Student: The target is a NIPSNAP family protein from Elizabethkingia: MVTEIIIYKLKENTEDIYWDAFIKKSLPAMKEWGINILNFGFSIENPLIFHLIRSFKSLEDRKRTLEEFYSSDEWRMGARTDIIESIESSKTTVFED

The starting minibinder is: MTEEEKDEMFQKYLRKYDEEKAEIRARGGSKEDYAKLRRKYMFKLFVFLFLSDEEIELFLKYGNN

Folding the sequences together gives this model.
Amino acid sequence: MVTEIIIYKLKENTEDIYWDAFIKKSLPAMKEWGINILNFGFSIENPLIFHLIRSFKSLEDRKRTLEEFYSSDEWRMGARTDIIESIESSKTTVFED
Amino acid sequence: MTEEEKDEMFQKYLRKYDEEKAEIRARGGSKEDYAKLRRKYMFKLFVFLFLSDEEIELFLKYGNN
């Protein structure tokens, strides 16, 4: 099992657009694709910092699953534009459980 | 709960979120009001999609007040 932590810094004034796309489109899509989410949310100290924590069976499972998900019509025609246009920068780390 | 029942609860909390957001907008609420609303619904929207049936039952018993 591996754990992935993503930290997004959002562009000014995009937090509402981002959040609506995330909860209405990204969450149900990730659930449907079998992506296991452990936690998500905004930083209390900086409301433009968003975290997303996911788990996968292995690094190979992560690569395969995310490649399929982010190539899908459900992602590309769903949340992708609002999510990507809201993100100023991204940091990702993956570690073994 | 069945997967369909979990989705219905998720959609119910999305509707409640939209209703509260509209109320904040109608009264001219601040960015802090919207941030508090997002924090209020974070766990409620997570619970029905990603937690076990046992954890959902605990949320319904203790966390849905």

Tutor: All structures and binding effects here are computational predictions, not experimental measurements.

Student: Do arginine in place of the binder's Met42 and leucine in place of Phe46 weaken or strengthen its grip?

Tutor: They strengthen the predicted grip, and this variant becomes the incumbent. On the second helix, Arg42 keeps methionine's contacts with target Trp19, Phe40 and Gly41, adding hydrogen bonds to Asn39 and the Phe40 backbone. Leu46 still meets target Phe40 but loses Ile37 and Leu38. Arginine's long stem and polar tip plausibly suit this mixed surface, though the replacements come together.

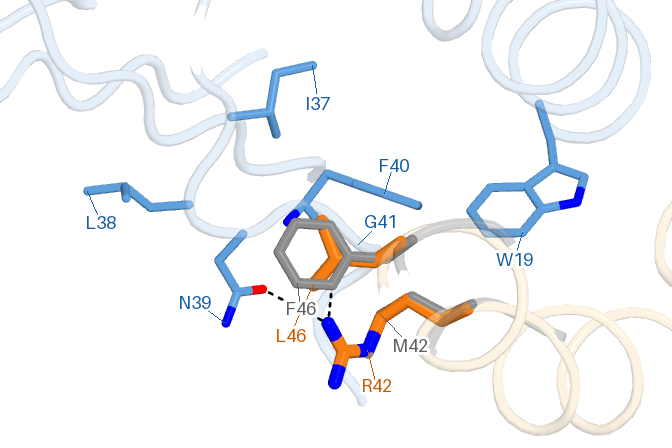
Arginine replacing Met42 and leucine replacing Phe46 near target Trp19 and Ile37 to Gly41, with old side chains gray, new ones orange and target residues blue. Each close-up shows one of several predicted models, with close polar atoms joined by dashes; the description keeps to bonds found in a majority of the models.

Student: In which direction do histidine in place of Leu14 and phenylalanine in place of Arg38 push binding?

Tutor: Sharply downward, by prediction. In the incumbent, first-helix Leu14 lies against target Ile23 and Lys24, and second-helix Arg38 against target Trp19 and Phe42. The variant has no reliable docked position, so its contacts can't explain the drop.

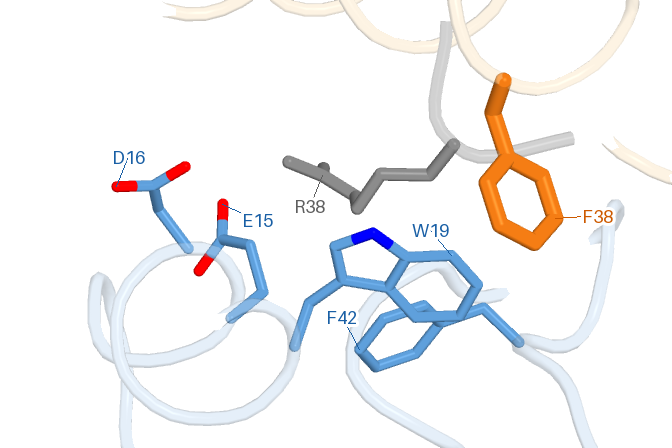
Phenylalanine replacing Arg38, overlaid on the incumbent's pose, near target Trp19 and Phe42.

Student: What would you expect from isoleucine in place of Leu14 and glutamine in place of Arg38?

Tutor: Expect weaker binding. Both keep their predecessors' partners. Elsewhere, binder Arg42 loses target Gly41, while binder Lys31 gains a salt bridge to target Glu15 and binder Leu46 reaches target Ile37. These shifts offer no clear explanation.

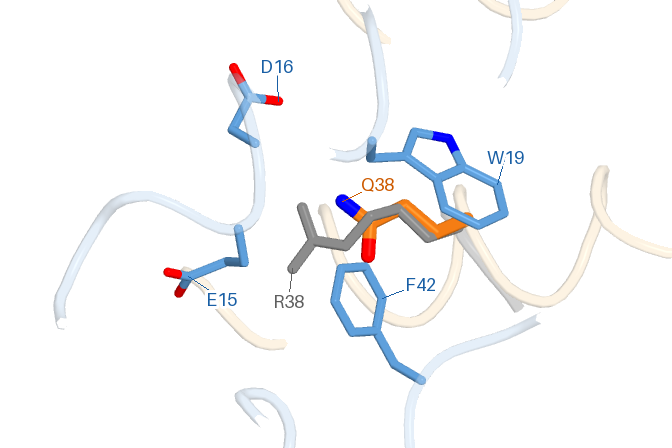
Glutamine replacing Arg38 near target Glu15, Asp16, Trp19 and Phe42.

Student: Is binding preserved with phenylalanine in place of Leu46 and glycine in place of Leu51?

Tutor: Preserved and improved in the predictions, making this the incumbent. The restored Phe46 regains target Ile37 and Leu38 alongside Phe40, although binder Arg42 loses target Gly41. The broad ring probably covers this hydrophobic patch better. Loop position 51 makes no lasting target contact with either residue, but an indirect contribution remains possible.

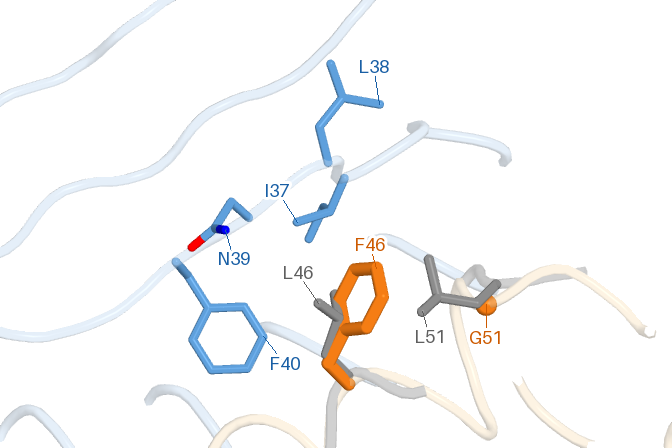
Phenylalanine replacing Leu46 and glycine replacing Leu51, with target Ile37 to Phe40.

Student: Do leucine in place of Asp18 and isoleucine in place of Leu49 loosen or tighten the grip?

Tutor: They loosen the modelled grip. On the first helix, Asp18's salt bridge to target Lys24 becomes mere nonpolar contact. On the second, Ile49 keeps leucine's contact and backbone hydrogen bond with target Lys31 but loses target Leu27. Either loss could matter.

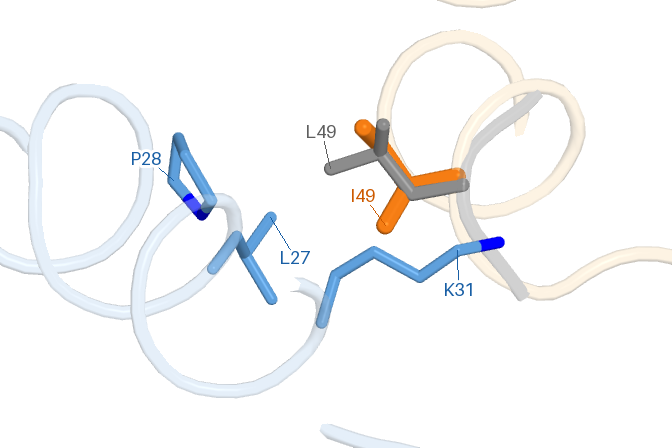
Isoleucine replacing Leu49 near target Leu27, Pro28 and Lys31.

Student: Which way do glutamine in place of Lys21 and glutamine in place of Arg38 move binding?

Tutor: Downward, as computed. First-helix Lys21 forms salt bridges with target Asp16 and Asp20, whereas Gln21 only hydrogen-bonds to Asp20. Gln38 keeps target Trp19 and hydrogen-bonds to Asp16, but loses Phe42. Binder Lys31 again pairs with target Glu15. Removing positive charges beside this acidic stretch is a plausible cost.

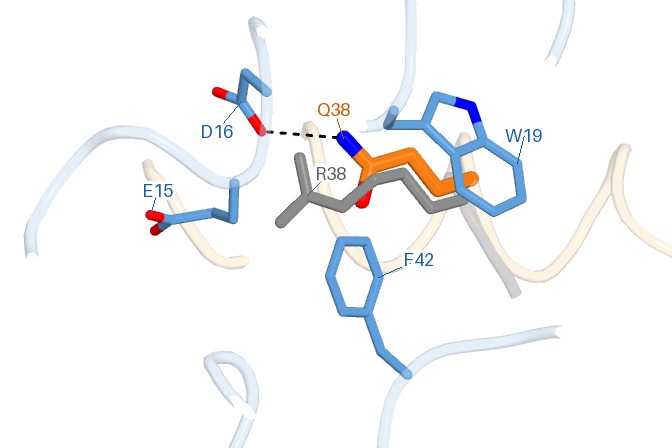
Glutamine replacing Arg38 beside target Glu15, Asp16, Trp19 and Phe42.

Student: What should I expect from isoleucine in place of Phe10 and valine in place of Arg39?

Tutor: Expect much weaker binding. First-helix Phe10 rests against target Pro28, and second-helix Arg39 only grazes target Ile44. Neither replacement holds a contact. Aromatic rings sit well against proline, so I suspect the lost ring, though valine also favors helices less than arginine.

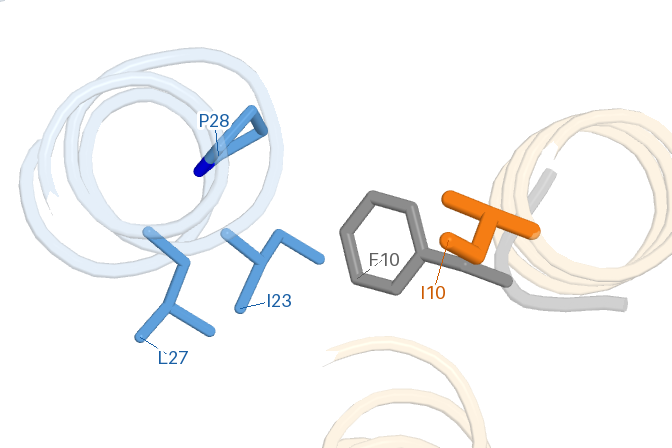
Isoleucine replacing Phe10 near target Ile23, Leu27 and Pro28.

Student: Does binding survive glycine in place of Leu45 and lysine in place of Phe50?

Tutor: Predicted binding is greatly reduced. Both sit on the second helix. Gly45 loses leucine's contact with target Ile23. Phe50 covers target Leu27, Lys31 and Ile37, whereas Lys50 just brushes Asn36 and Ile37. Binder Phe46 also loses target Leu38. The likely cost is lost hydrophobic burial, and glycine may loosen the helix.

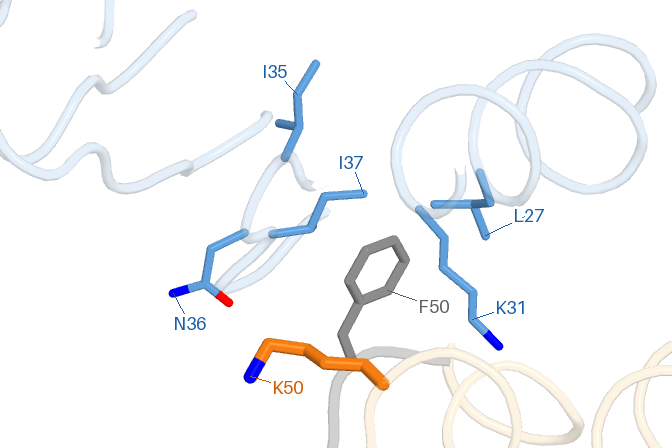
Lysine replacing Phe50 near target Leu27, Lys31, Asn36 and Ile37.

Student: Do valine in place of Leu49 and proline in place of Phe50 weaken or strengthen the hold?

Tutor: They greatly weaken the computed hold. Val49 touches target Leu27, Pro28 and Lys31 but loses the backbone hydrogen bond. Pro50 gives up the ring's contacts, only skimming target Lys31, and binder Glu3 loses its salt bridge to that lysine. Proline may also distort the helix end.

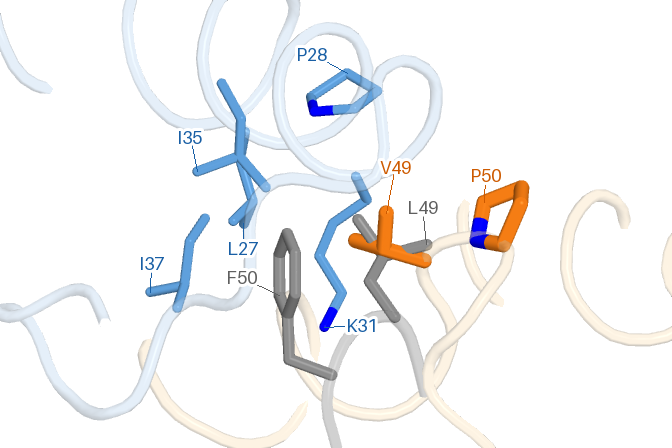
Valine replacing Leu49 and proline replacing Phe50 near target Leu27, Pro28, Lys31 and Ile37.

Student: Where do lysine in place of Arg42 and alanine in place of Leu49 take binding?

Tutor: Downward, in the model. Lys42 reproduces arginine's contacts, hydrogen bonds included. Ala49 loses target Leu27 and the backbone hydrogen bond, scarcely reaching target Lys31, and binder Phe46 loses target Ile37. That suggests alanine is too small, without clearing lysine.

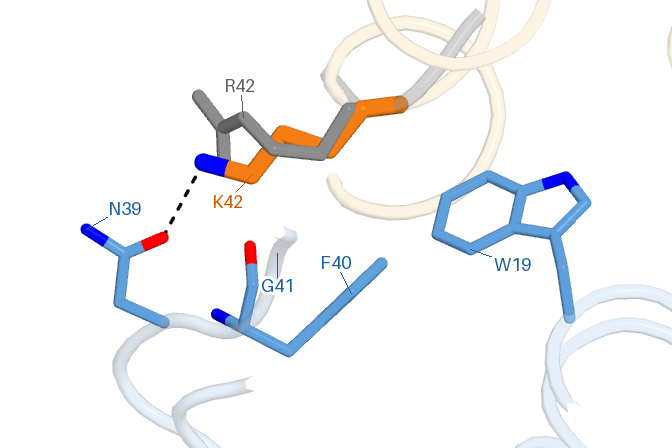
Lysine replacing Arg42 near target Trp19, Asn39 and Phe40.

Student: What would you anticipate from leucine in place of Lys21 and isoleucine in place of Leu49?

Tutor: Weaker binding is predicted. Ile49 keeps leucine's contacts this time, but Leu21 abandons target Asp16 and Asp20. Binder Tyr17 loses its hydrogen bond to target Asp20, binder Asp18 approaches that like charge, and binder Phe46 loses target Ile37. Although binder Arg38 picks up target Glu15 and Asp16, the acidic patch seems less well matched.

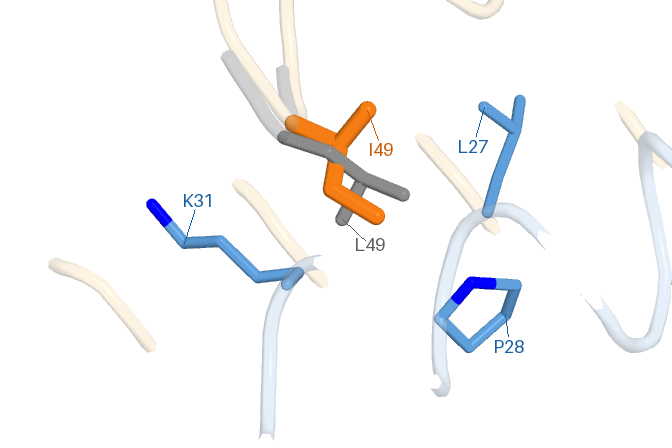
Isoleucine replacing Leu49 beside target Leu27, Pro28 and Lys31.

Student: Is binding maintained with histidine in place of Arg39 and glutamine in place of Phe50?

Tutor: No, predicted binding is reduced. His39 loses a marginal touch on target Ile44. Gln50 keeps target Ile37, hydrogen-bonding to its backbone and to Asn36, but leaves target Leu27 and Lys31. Binder Arg38 gains target Glu15. The new hydrogen bonds probably don't repay the ring's lost coverage.

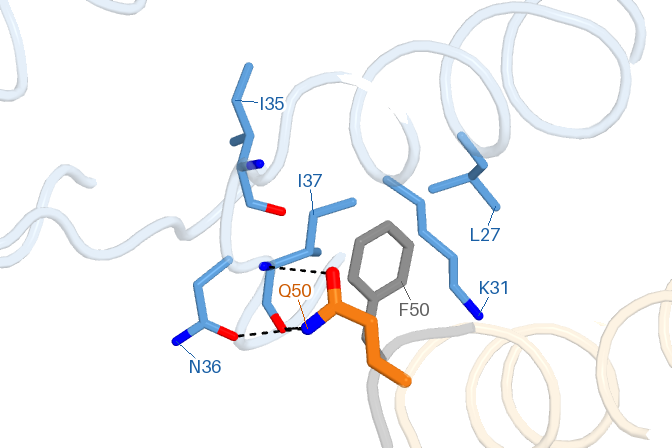
Glutamine replacing Phe50 near target Leu27, Lys31, Asn36 and Ile37.

Student: Do threonine in place of Arg38 and valine in place of Arg42 help or hurt the grip?

Tutor: They hurt the predicted grip severely, and no dependable pose emerges. Both arginines lie against target Trp19 in the incumbent. Short, branched side chains may lack the reach, and valine's cannot hydrogen-bond, but there are no trustworthy new contacts to confirm this.

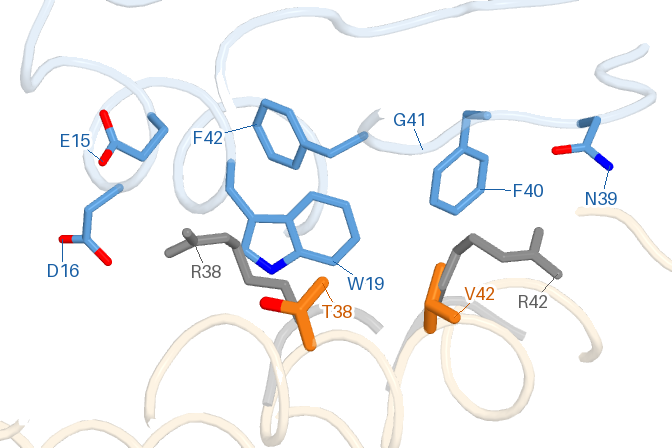
Threonine replacing Arg38 and valine replacing Arg42, overlaid on the incumbent's pose, near target Trp19, Asn39, Phe40 and Phe42.

Student: In which direction do asparagine in place of Tyr17 and histidine in place of Arg42 shift binding?

Tutor: Steeply downward, by prediction. First-helix Tyr17 covers target Trp19 and Ile23 and hydrogen-bonds to Asp20; Asn17 merely grazes the first two. His42 keeps its contact and hydrogen bond with target Phe40 but loses Trp19 and Asn39. Binder Asp18 nears target Asp20, and binder Arg38 gains target Glu15. Both replacements withdraw from the tryptophan, a likely cause.

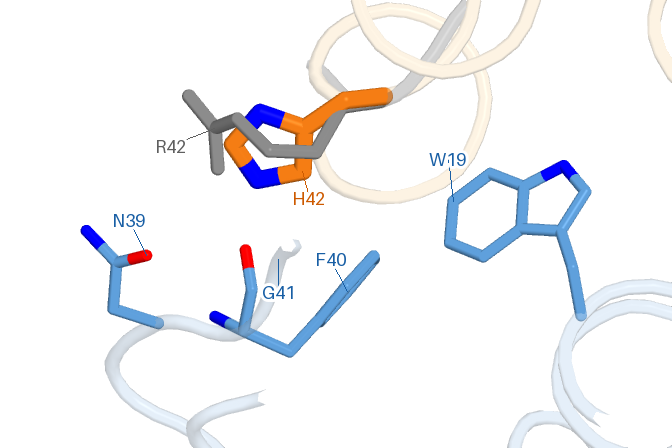
Histidine replacing Arg42 near target Trp19, Asn39 and Phe40.

Student: What do you expect from tyrosine in place of Arg38 and serine in place of Leu49?

Tutor: Expect far weaker binding. Tyr38 keeps target Trp19 and Phe42, adding a hydrogen bond to the latter's backbone, but Ser49 retains only a faint touch on target Lys31. Binder Tyr17 and Lys31 lose their hydrogen bonds to target Asp20 and Asn13, respectively. Binder Phe46 loses target Ile37, and binder Asp18 nears target Asp20. The disturbance is too widespread to blame on either replacement.

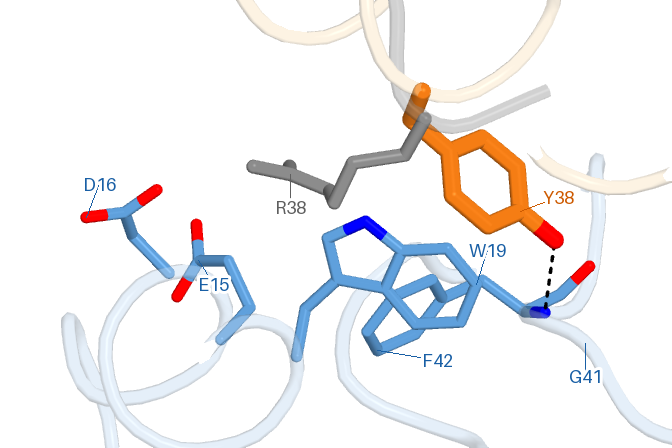
Tyrosine replacing Arg38 near target Trp19 and Phe42.

Student: Is binding preserved with alanine in place of Glu3 and arginine in place of Leu49?

Tutor: No, it falls in the predictions. Ala3, on the first helix, loses the salt bridge to target Lys31. Arg49 keeps leucine's contact and backbone hydrogen bond with that lysine but loses target Leu27. Removing a negative charge and adding a positive one beside a lysine is plausibly unfavorable.

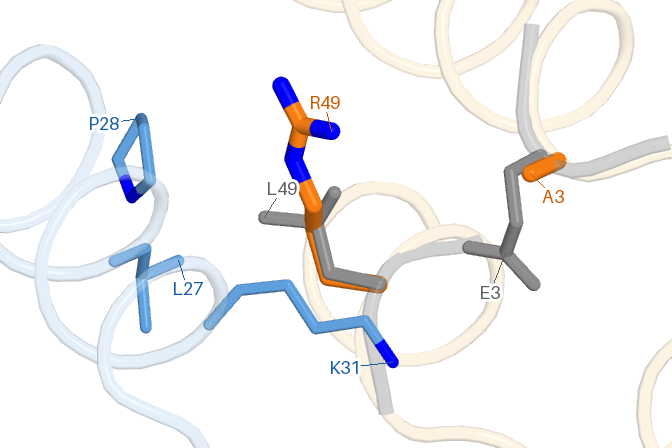
Alanine replacing Glu3 and arginine replacing Leu49 near target Leu27, Pro28 and Lys31.

Student: Which design is best overall?

Tutor: The incumbent, with arginine in place of Met42 and glycine in place of Leu51. It has a confidently modelled interface and far better predicted binding than the start: MTEEEKDEMFQKYLRKYDEEKAEIRARGGSKEDYAKLRRKYRFKLFVFLFGSDEEIELFLKYGNN

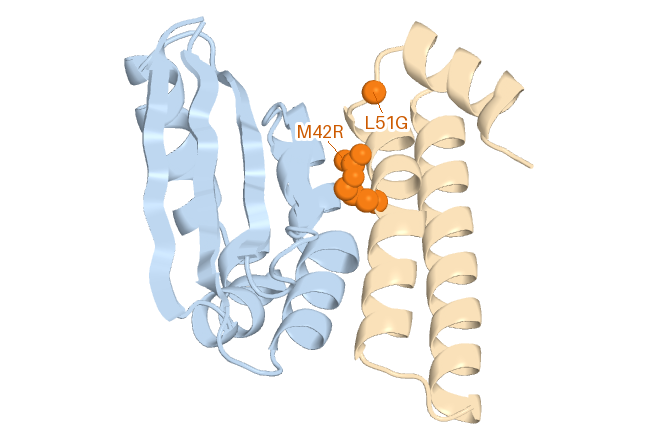
The final complex, with the target pale blue, the binder pale orange and side chains differing from the start as orange spheres.

Student: What does this target want from a binder?

Tutor: The predictions favor large hydrophobic side chains: Phe46, Leu49 and Phe50 across target Leu27, Lys31, Ile37, Leu38 and Phe40; Leu14 and Leu45 against target Ile23; and Phe10 against target Pro28. Around target Trp19 they favor Tyr17, Arg38 and Arg42, the last also hydrogen-bonding to target Asn39 and Phe40. Charges should be complementary, with binder Lys21 facing target Asp16 and Asp20, binder Asp18 facing target Lys24, and binder Glu3 facing target Lys31.

They disfavor shortening the arginines, removing salt bridges, and putting small, polar or helix-breaking residues at the hydrophobic positions. Because every variant pairs replacements, each position's preference remains an inference.